A helical minibinder and its variants against CheW

The starting design is an 86-residue minibinder that lays its first and third helices against a surface formed largely of β-strands on its target, the chemotaxis protein CheW from Sphingomonadaceae. All structures and outcomes described here are computed, and none rests on a binding experiment.

Target sequence: MNDLYLIAHIAGQRVALATEAIDSVVHVTHTTSVPLAPPHLMGLAALRSRVITMIDTRIALGLDPAEPRATLTTVVVNLDGHQYGLVVDMVEDVCAIAGVPAPVRSRLGAGWARASLGLLDHDGASLLLIDPAMLAAGNLALAA

Starting design: NNNDDYYPDFKDVVKLVQKILRKIEEAALEEEIERLLRELLRMIERMKDERMKRIFKRAYRAIKRIFRRAVRRWRRSGGRPRGRRR

Computed backbone of the complex, before any changes:
């Protein structure tokens, strides 16, 4: 069985996201701050007739935030009826990949380990399969 | 509108790709899969974002390769009539 994945870069790491949760890929140029929001919640963005919660995926993984950018490449996901915008460095590809994710055998940072669903093999390279719900939730130890 | 949806057809294209992959796995009629592949290419060509269009054209070519390999397997596995699979 081939499943379809979006391949993106987060903090320089190639990752895979299952397309089932993905509604769209968009470019966001304006966010509205939310006072007292957890650090990984960048704010709100309006997309046509809907509002999405923008997620700083680096902070969600326990990493330092990226430099501010005018345009945010954003993978919009639907998680239990809620719309989240996962900010990524770039979208590389959409690929059909056969097989099931393998266990991660290497040591990962705590955020990556929490968010990882396993490794996919694509073109002789390993890709971390990331759970978008873990990115939206962030690392609660980093919330203040 | 600074927060434009650069990829307005993403979900629709993904759904059609997934449908095609399921039909190949089910060994559906070759004619049906060929029709869906033509529909997929037409949908991709209408996409506004040129980067996503290039990405999905690459995916389209990969799916065609998957399909061709499946057809060769079906034909070797017992001489089934072309386009006849469940």
């Amino acid at each position: 069985m081939n499943d379809l994945y979006l391949i993106a870069h987060i903090a320089g790491q190639r990752v895979a996201l299952a397309t089932e949760a993905i509604d769209s890929v968009v470019h966001v140029t304006h966010t509205t701050s939310v006072p007292l929001a957890p650090p990984h919640l960048m704010g709100l963005a309006a997309l046509r007739s809907r509002v999405i919660t923008m997620i700083d995926t680096r902070i969600a993984l326990g990493l330092d935030p990226a430099e501010p950018r005018a345009t945010l490449t954003t993978v919009v996901v639907n998680l239990d009826g809620h719309q989240y915008g996962l900010v990524v460095d770039m979208v590389e590809d959409v690929c059909a990949i056969a097989g099931v994710p393998a266990p991660v055998r290497s040591r990962l940072g705590a955020g990556w380990a929490r968010a990882s669903l396993g490794l996919l093999d694509h073109d002789g390279a390993s890709l971390l399969l990331i759970d978008p719900a873990m990115l939206a939730a962030g690392n609660l130890a980093l919330a203040a | 509108n600074n927060n434009d949806d650069y990829y307005p057809d993403f979900k629709d294209v993904v759904k059609l790709v997934q449908k095609i992959l399921r039909k190949i796995e089910e060994a559906a009629l070759e004619e049906e899969i060929e029709r869906l592949l033509r529909e997929l290419l037409r949908m991709i060509e209408r996409m506004k974002d040129e980067r996503m269009k290039r990405i999905f054209k690459r995916a389209y070519r990969a799916i065609k390769r998957i399909f061709r390999r499946a057809v060769r397997r079906w034909r070797r596995s017992g001489g089934r009539p072309r386009g006849r699979r469940r």

Along the binder's first helix, Phe10, Val14, Val17, Gln18, Leu21 and Glu25 cover a strip running from target Val25 past Leu4 to Met1. On the third helix, Ile55 and Phe56 meet target Val94, while the binder's Arg51 and Arg58 make polar contacts with the same strand. Each mutant is built from, and compared with, the running best, initially this design. Mutations are always in the binder.

The first mutant combines leucine 21 to histidine with arginine 58 to glutamate. Leu21 rests against target Asn2, and Arg58 forms a salt bridge with target Asp93. The mutant is predicted to bind far more weakly, and no reliable bound arrangement emerges. Glutamate would probably repel Asp93, although the histidine may also contribute.

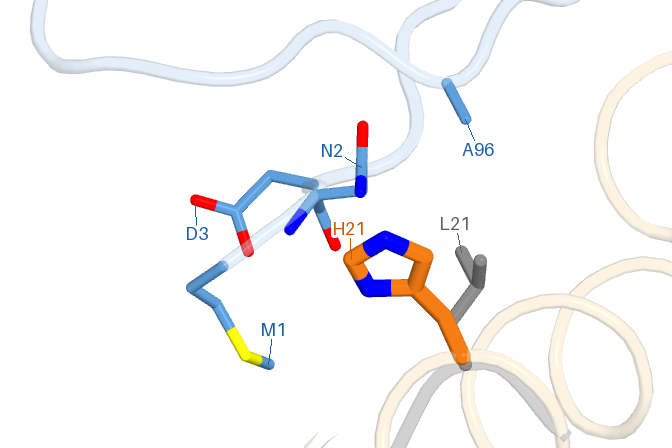
Leucine 21 to histidine, overlaid on the earlier pose near target Asn2 and Ala96, with the old side chain gray, the new one orange and target residues blue. These views use one predicted model apiece and draw its polar contacts as dashes; the text goes by what most predictions agree on, which may be fewer bonds.

Glutamate 25 to valine alters a first-helix residue that lies against target Met1. The predicted effect is negative. Valine still touches Met1, and binder Arg22 now joins it, so the contacts do not explain the decline.

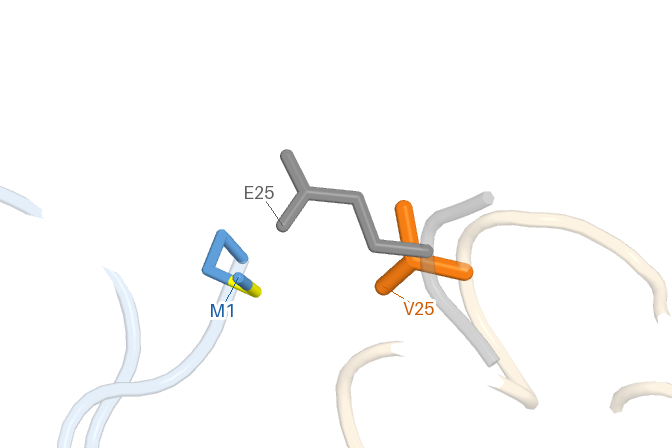
Glutamate 25 to valine, beside target Met1.

Tyrosine 6 to leucine is paired with lysine 11 to tryptophan. Tyr6, in the binder's N-terminal loop, has no consistent partner, and Lys11 only grazes target Glu20, Ile22 and Asp23. The result is a much poorer predicted binder that cannot be placed with confidence. Lysine may suit this acidic neighbourhood better than a bulky ring does, but the two mutations are not separated.

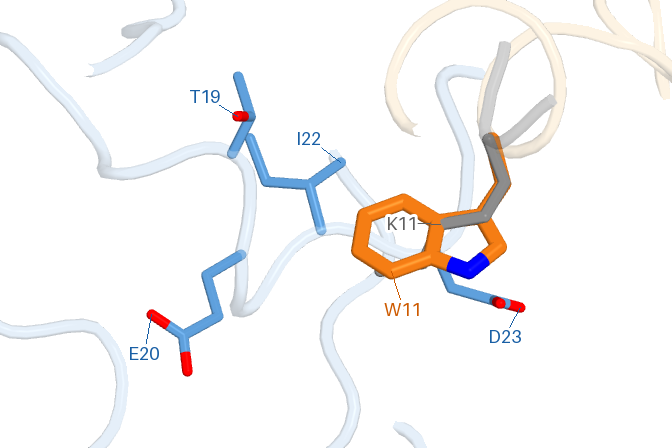
Lysine 11 to tryptophan, near target Glu20, Ile22 and Asp23.

Phenylalanine 56 to valine shrinks a third-helix side chain that leans on target Val94. Predicted binding is far worse, with no dependable pose. Valine is presumably too short to fill the space between the helix and the target strand.

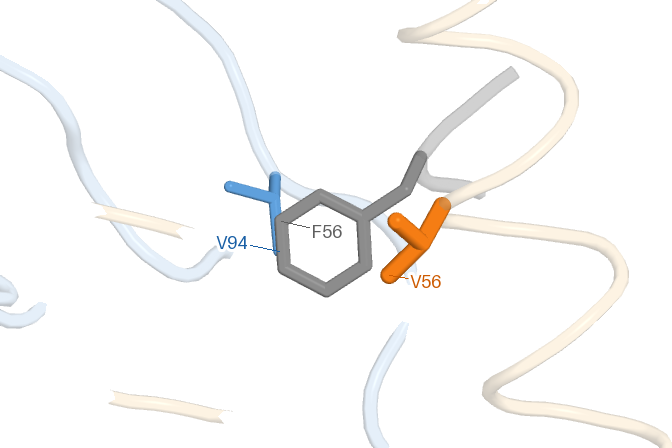
Phenylalanine 56 to valine, opposite target Val94.

Phenylalanine 10 to methionine replaces the ring seated among target Leu6, Ile22, Ser24 and Val25. This mutant is predicted to bind much more weakly. Methionine retains the other neighbours and reaches target Thr19, but loses Val25. Hydrophobicity alone appears insufficient at a site that may need a broad, rigid side chain.

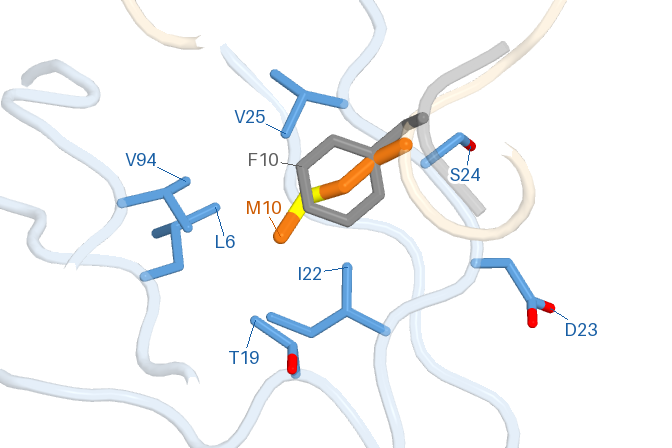
Phenylalanine 10 to methionine, among target Leu6, Thr19, Ile22, Ser24 and Val25.

Phenylalanine 56 to tyrosine comes with isoleucine 66 to valine. Phe56 contacts target Val94, whereas Ile66, further along the third helix, only brushes target Asn2 and Ala96. The predicted effect is strongly negative, and the binder's placement becomes uncertain. Burying a hydroxyl beside Val94 could be costly, though the smaller residue at position 66 may matter too.

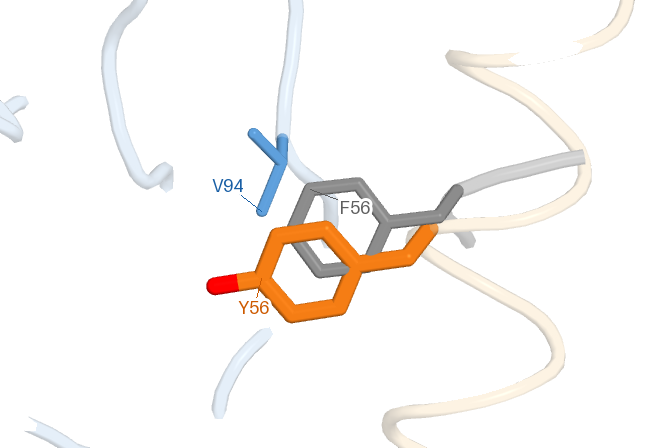
Phenylalanine 56 to tyrosine, next to target Val94.

Glutamate 25 to isoleucine and alanine 59 to isoleucine change, respectively, a residue touching target Met1 and one at the fringe of target Val94. Together they are predicted to bind far worse, yielding no well-defined complex. Isoleucine may crowd position 59, and the earlier valine mutant suggests that replacing Glu25 carries its own cost.

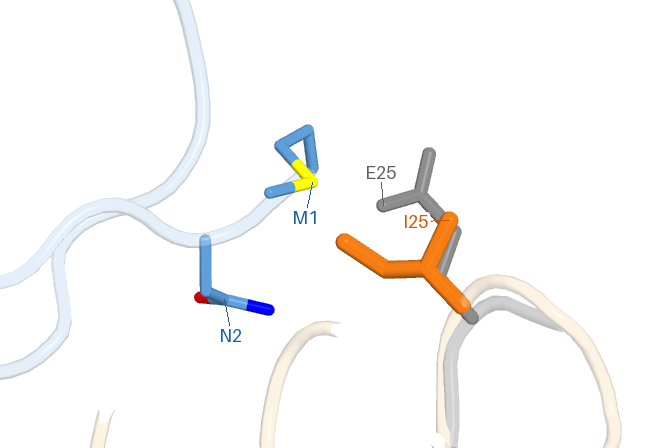
Glutamate 25 to isoleucine, superimposed on the earlier pose by target Met1 and Asn2.

Glutamine 18 to arginine lengthens a first-helix side chain that lies on target Leu4 and hydrogen-bonds to target Thr19. The mutant is predicted to bind more tightly and becomes the running best. Arginine keeps the Leu4 contact and exchanges the hydrogen bond for a salt bridge with target Asp3. Elsewhere, binder Asp4 pairs with target Arg48. The gain plausibly comes from adding complementary charge while preserving nonpolar contact through arginine's long stem.

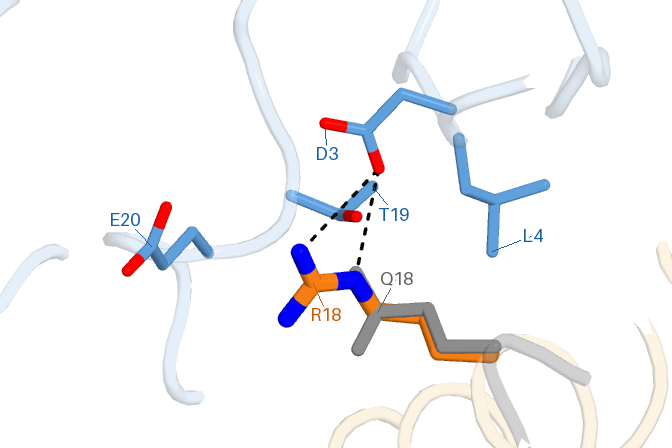
Glutamine 18 to arginine, with target Asp3, Leu4, Thr19 and Glu20.

With Arg18 carried forward, valine 14 to methionine is combined with arginine 51 to tryptophan. Val14 touches target Leu4 and Thr19, and Arg51 hydrogen-bonds to the backbone of target Val91. This is a far poorer predicted binder. Methionine adds target Val94, and tryptophan spreads over target Val25, His27 and Val91 without the hydrogen bond. Binder Arg18 trades its salt bridge for a bond to target Thr19, while binder Leu21 moves from target Asn2 and Ala96 to Leu4. The extra bulk may displace the first helix.

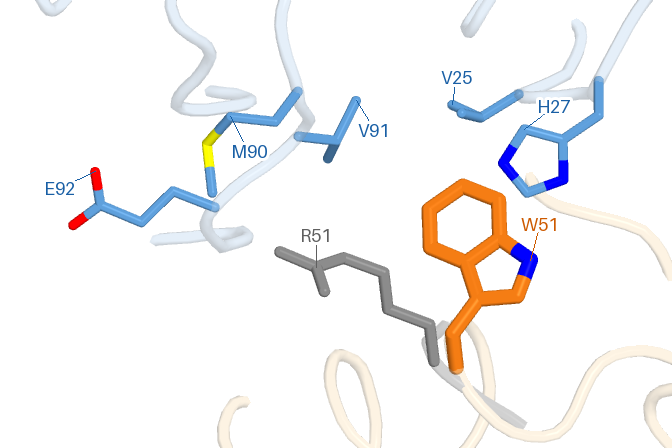
Arginine 51 to tryptophan, near target Val25, His27 and Val91.

Phenylalanine 10 to glutamine accompanies alanine 59 to isoleucine. The ring occupies the patch around target Leu6 and Val25, and the alanine just reaches target Val94. Binding is predicted to be much weaker, and no trustworthy pose results. A polar amide probably suits that patch poorly, although crowding at position 59 remains possible.

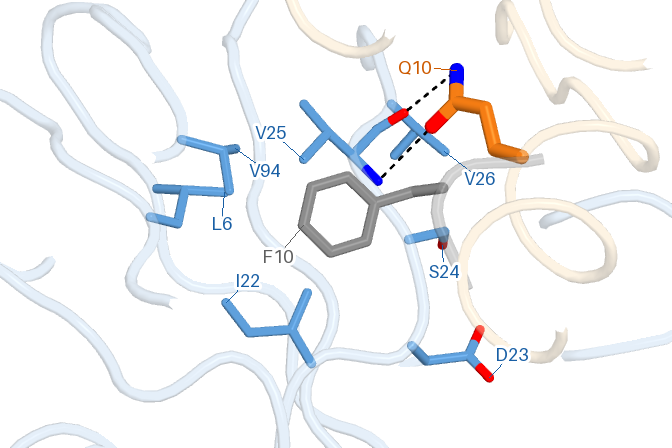
Phenylalanine 10 to glutamine, facing target Leu6, Ile22, Ser24 and Val25.

Arginine 58 to tyrosine replaces a residue that, in the running best, both pairs with target Asp93 and hydrogen-bonds to the backbone of target Glu92. The predicted effect is large and negative. Tyrosine makes only glancing contact with Asp93, and the bridge from binder Asp4 to target Arg48 disappears. This acidic stretch of the target seems to call for a positive partner.

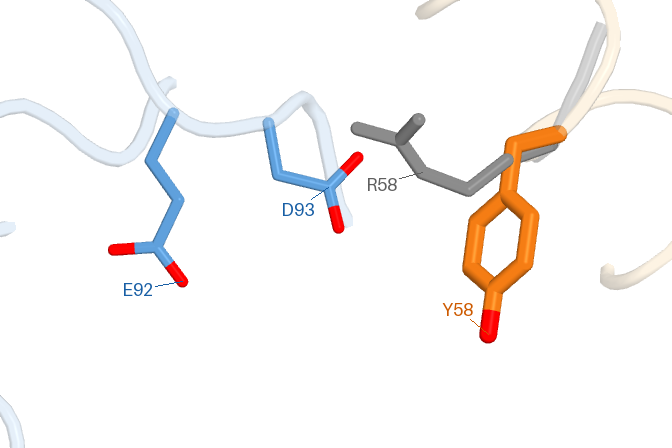
Arginine 58 to tyrosine, beside target Glu92 and Asp93.

Phenylalanine 10 to isoleucine is joined by arginine 18 to glutamate. Phe10 sits against target Leu6, Ile22, Ser24 and Val25, while Arg18 engages target Asp3 and Leu4. The mutant is predicted to bind much worse and has no settled position on CheW. Losing the ring and placing a negative charge near Asp3 are both plausible causes.

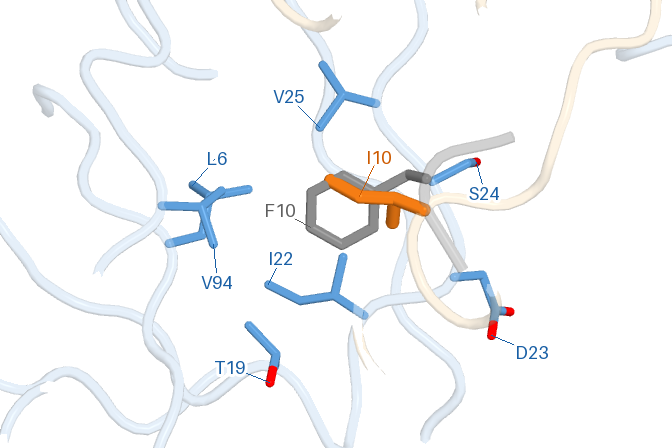
Phenylalanine 10 to isoleucine, amid target Leu6, Ile22, Ser24 and Val25.

Arginine 51 to tyrosine and methionine 52 to glycine alter third-helix neighbours, the former bonded to the backbone of target Val91, the latter skimming target Val25. Predicted binding falls sharply. Tyrosine nevertheless keeps the hydrogen bond and contacts target Val25, His27, Thr73 and Val91. Glycine finds no regular partner, and binder Asp4 and Leu21 lose target Arg48 and Asn2, respectively. Glycine may loosen the helix, but its effect cannot be separated from the tyrosine's.

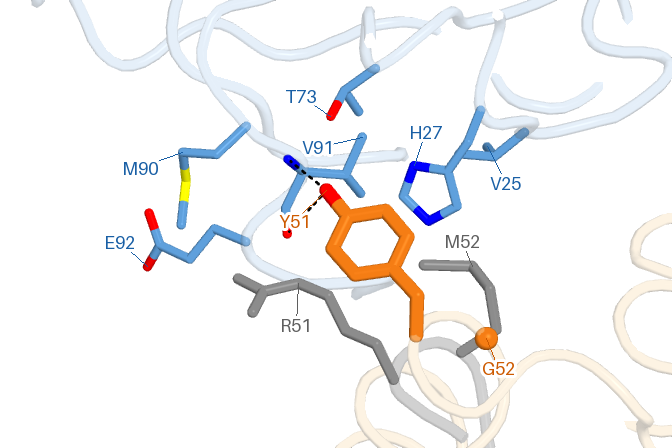
Arginine 51 to tyrosine and methionine 52 to glycine, with target Val25, His27, Thr73 and Val91.

Phenylalanine 10 to alanine, with arginine 51 to leucine, changes both the ring beside target Ile22 and Val25 and the hydrogen-bond donor to target Val91. The pair makes a much poorer predicted binder, whose orientation is unresolved. Alanine would probably leave a cavity, and leucine's side chain cannot donate a hydrogen bond.

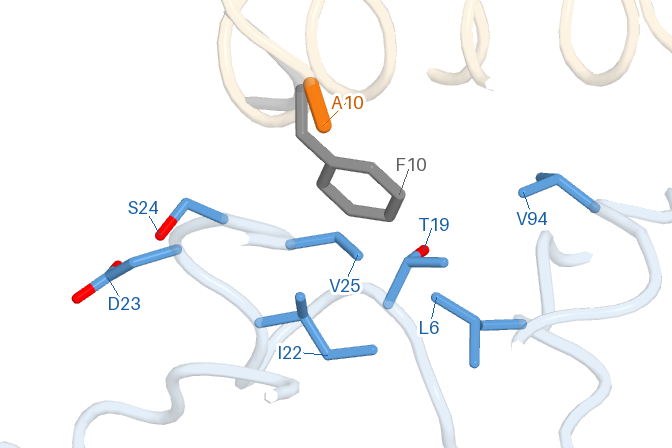
Phenylalanine 10 to alanine, laid over the earlier pose near target Leu6, Ile22 and Val25.

Isoleucine 55 to asparagine puts a polar group where the third helix meets target Asp93 and Val94. It is predicted to bind more weakly. Asparagine retains only Asp93, binder Arg18 leaves target Leu4, and binder Arg58 loses its bond to target Glu92. Nonpolar cover over Val94 likely helps to seat the binder.

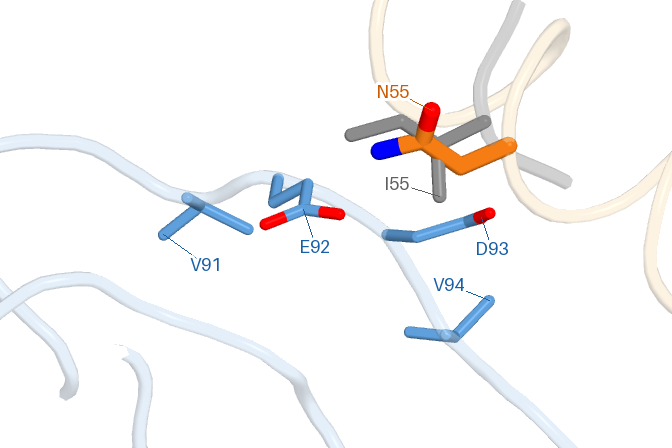
Isoleucine 55 to asparagine, along target Val91 to Val94.

Tyrosine 6 to glutamate is combined with valine 14 to phenylalanine. Tyr6 has no lasting target contact, and Val14 lies against target Leu4 and Thr19. The mutant is a better predicted binder, and both mutations enter the running best. Phe14 keeps valine's partners and extends to target Ile22 and Val94, while Glu6 lightly touches target Arg48. Binder Pro8 gains a backbone hydrogen bond to target Ser24, and the main chains of binder Phe10 and target Asp23 bond together. In exchange, Phe10 leaves target Leu6 and Ile22, binder Asp4 loses its salt bridge, and binder Lys11 approaches the similarly charged target Arg50. Fuller packing and backbone pairing may outweigh these costs, though neither mutation is tested alone.

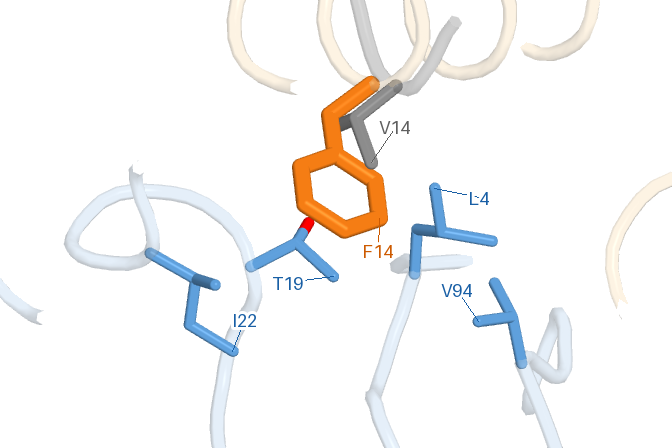
Valine 14 to phenylalanine, among target Leu4, Thr19, Ile22 and Val94.

Proline 8 to threonine is paired with arginine 58 to histidine. Pro8 bonds through its backbone to target Ser24, and Arg58 holds target Asp93 and the Glu92 backbone. The mutant is predicted to bind worse. Threonine preserves the Ser24 bond, and binder Asn3 gains one to the backbone of target Ala46, but histidine offers only a hydrogen bond to Asp93. The lost salt bridge is a likely cause, although a more flexible loop could contribute.

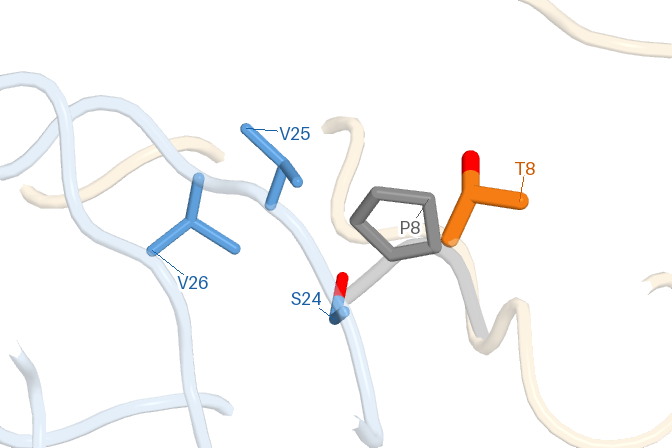
Proline 8 to threonine, beside target Ser24, Val25 and Val26.

The best design overall carries tyrosine 6 to glutamate, valine 14 to phenylalanine and glutamine 18 to arginine. It is predicted to bind far better than the starting design, and its interface is modelled with confidence.

Final design: NNNDDEYPDFKDVFKLVRKILRKIEEAALEEEIERLLRELLRMIERMKDERMKRIFKRAYRAIKRIFRRAVRRWRRSGGRPRGRRR

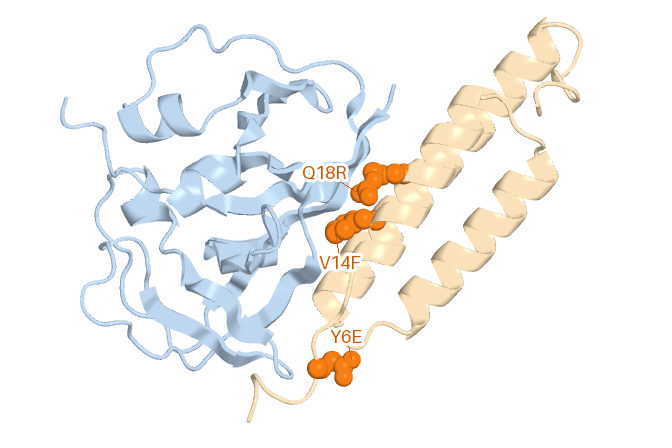
The whole final complex, with the target pale blue, the binder pale orange and side chains that differ from the start as orange spheres.

Against this face of CheW, the predictions favor a hydrophobic centre rich in aromatic rings. The binder does best with phenylalanine at position 10 against target Ser24 and Val25, and with Ile55 and Phe56 over target Val94. Phenylalanine at position 14, favored in combination with binder Glu6, spans target Leu4, Thr19, Ile22 and Val94. Binder Val17, Leu21, Met52 and the small Ala59 complete this surface. In the final model, the binder's loop also lays Tyr7 against target Val26, Leu47 and Val76, although no mutant tests that position.

Around this centre, the predictions favor long, charged side chains: arginine at 58 for target Asp93, arginine at 51 for the backbone of target Val91 (varied only alongside other mutations), and glutamate over valine at 25. Arginine is also preferred to glutamine at 18, though in the final design it contacts target Leu4, Thr19 and Glu20, so the Asp3 salt bridge may be dispensable. The changes to avoid are smaller side chains at binder positions 10 and 56, polar groups over target Val94, and loss of the positive charge facing target Asp93. Added contact is no guarantee of improvement, since both mutants with an aromatic residue at position 51 touch more of the target there yet are predicted to bind far more weakly.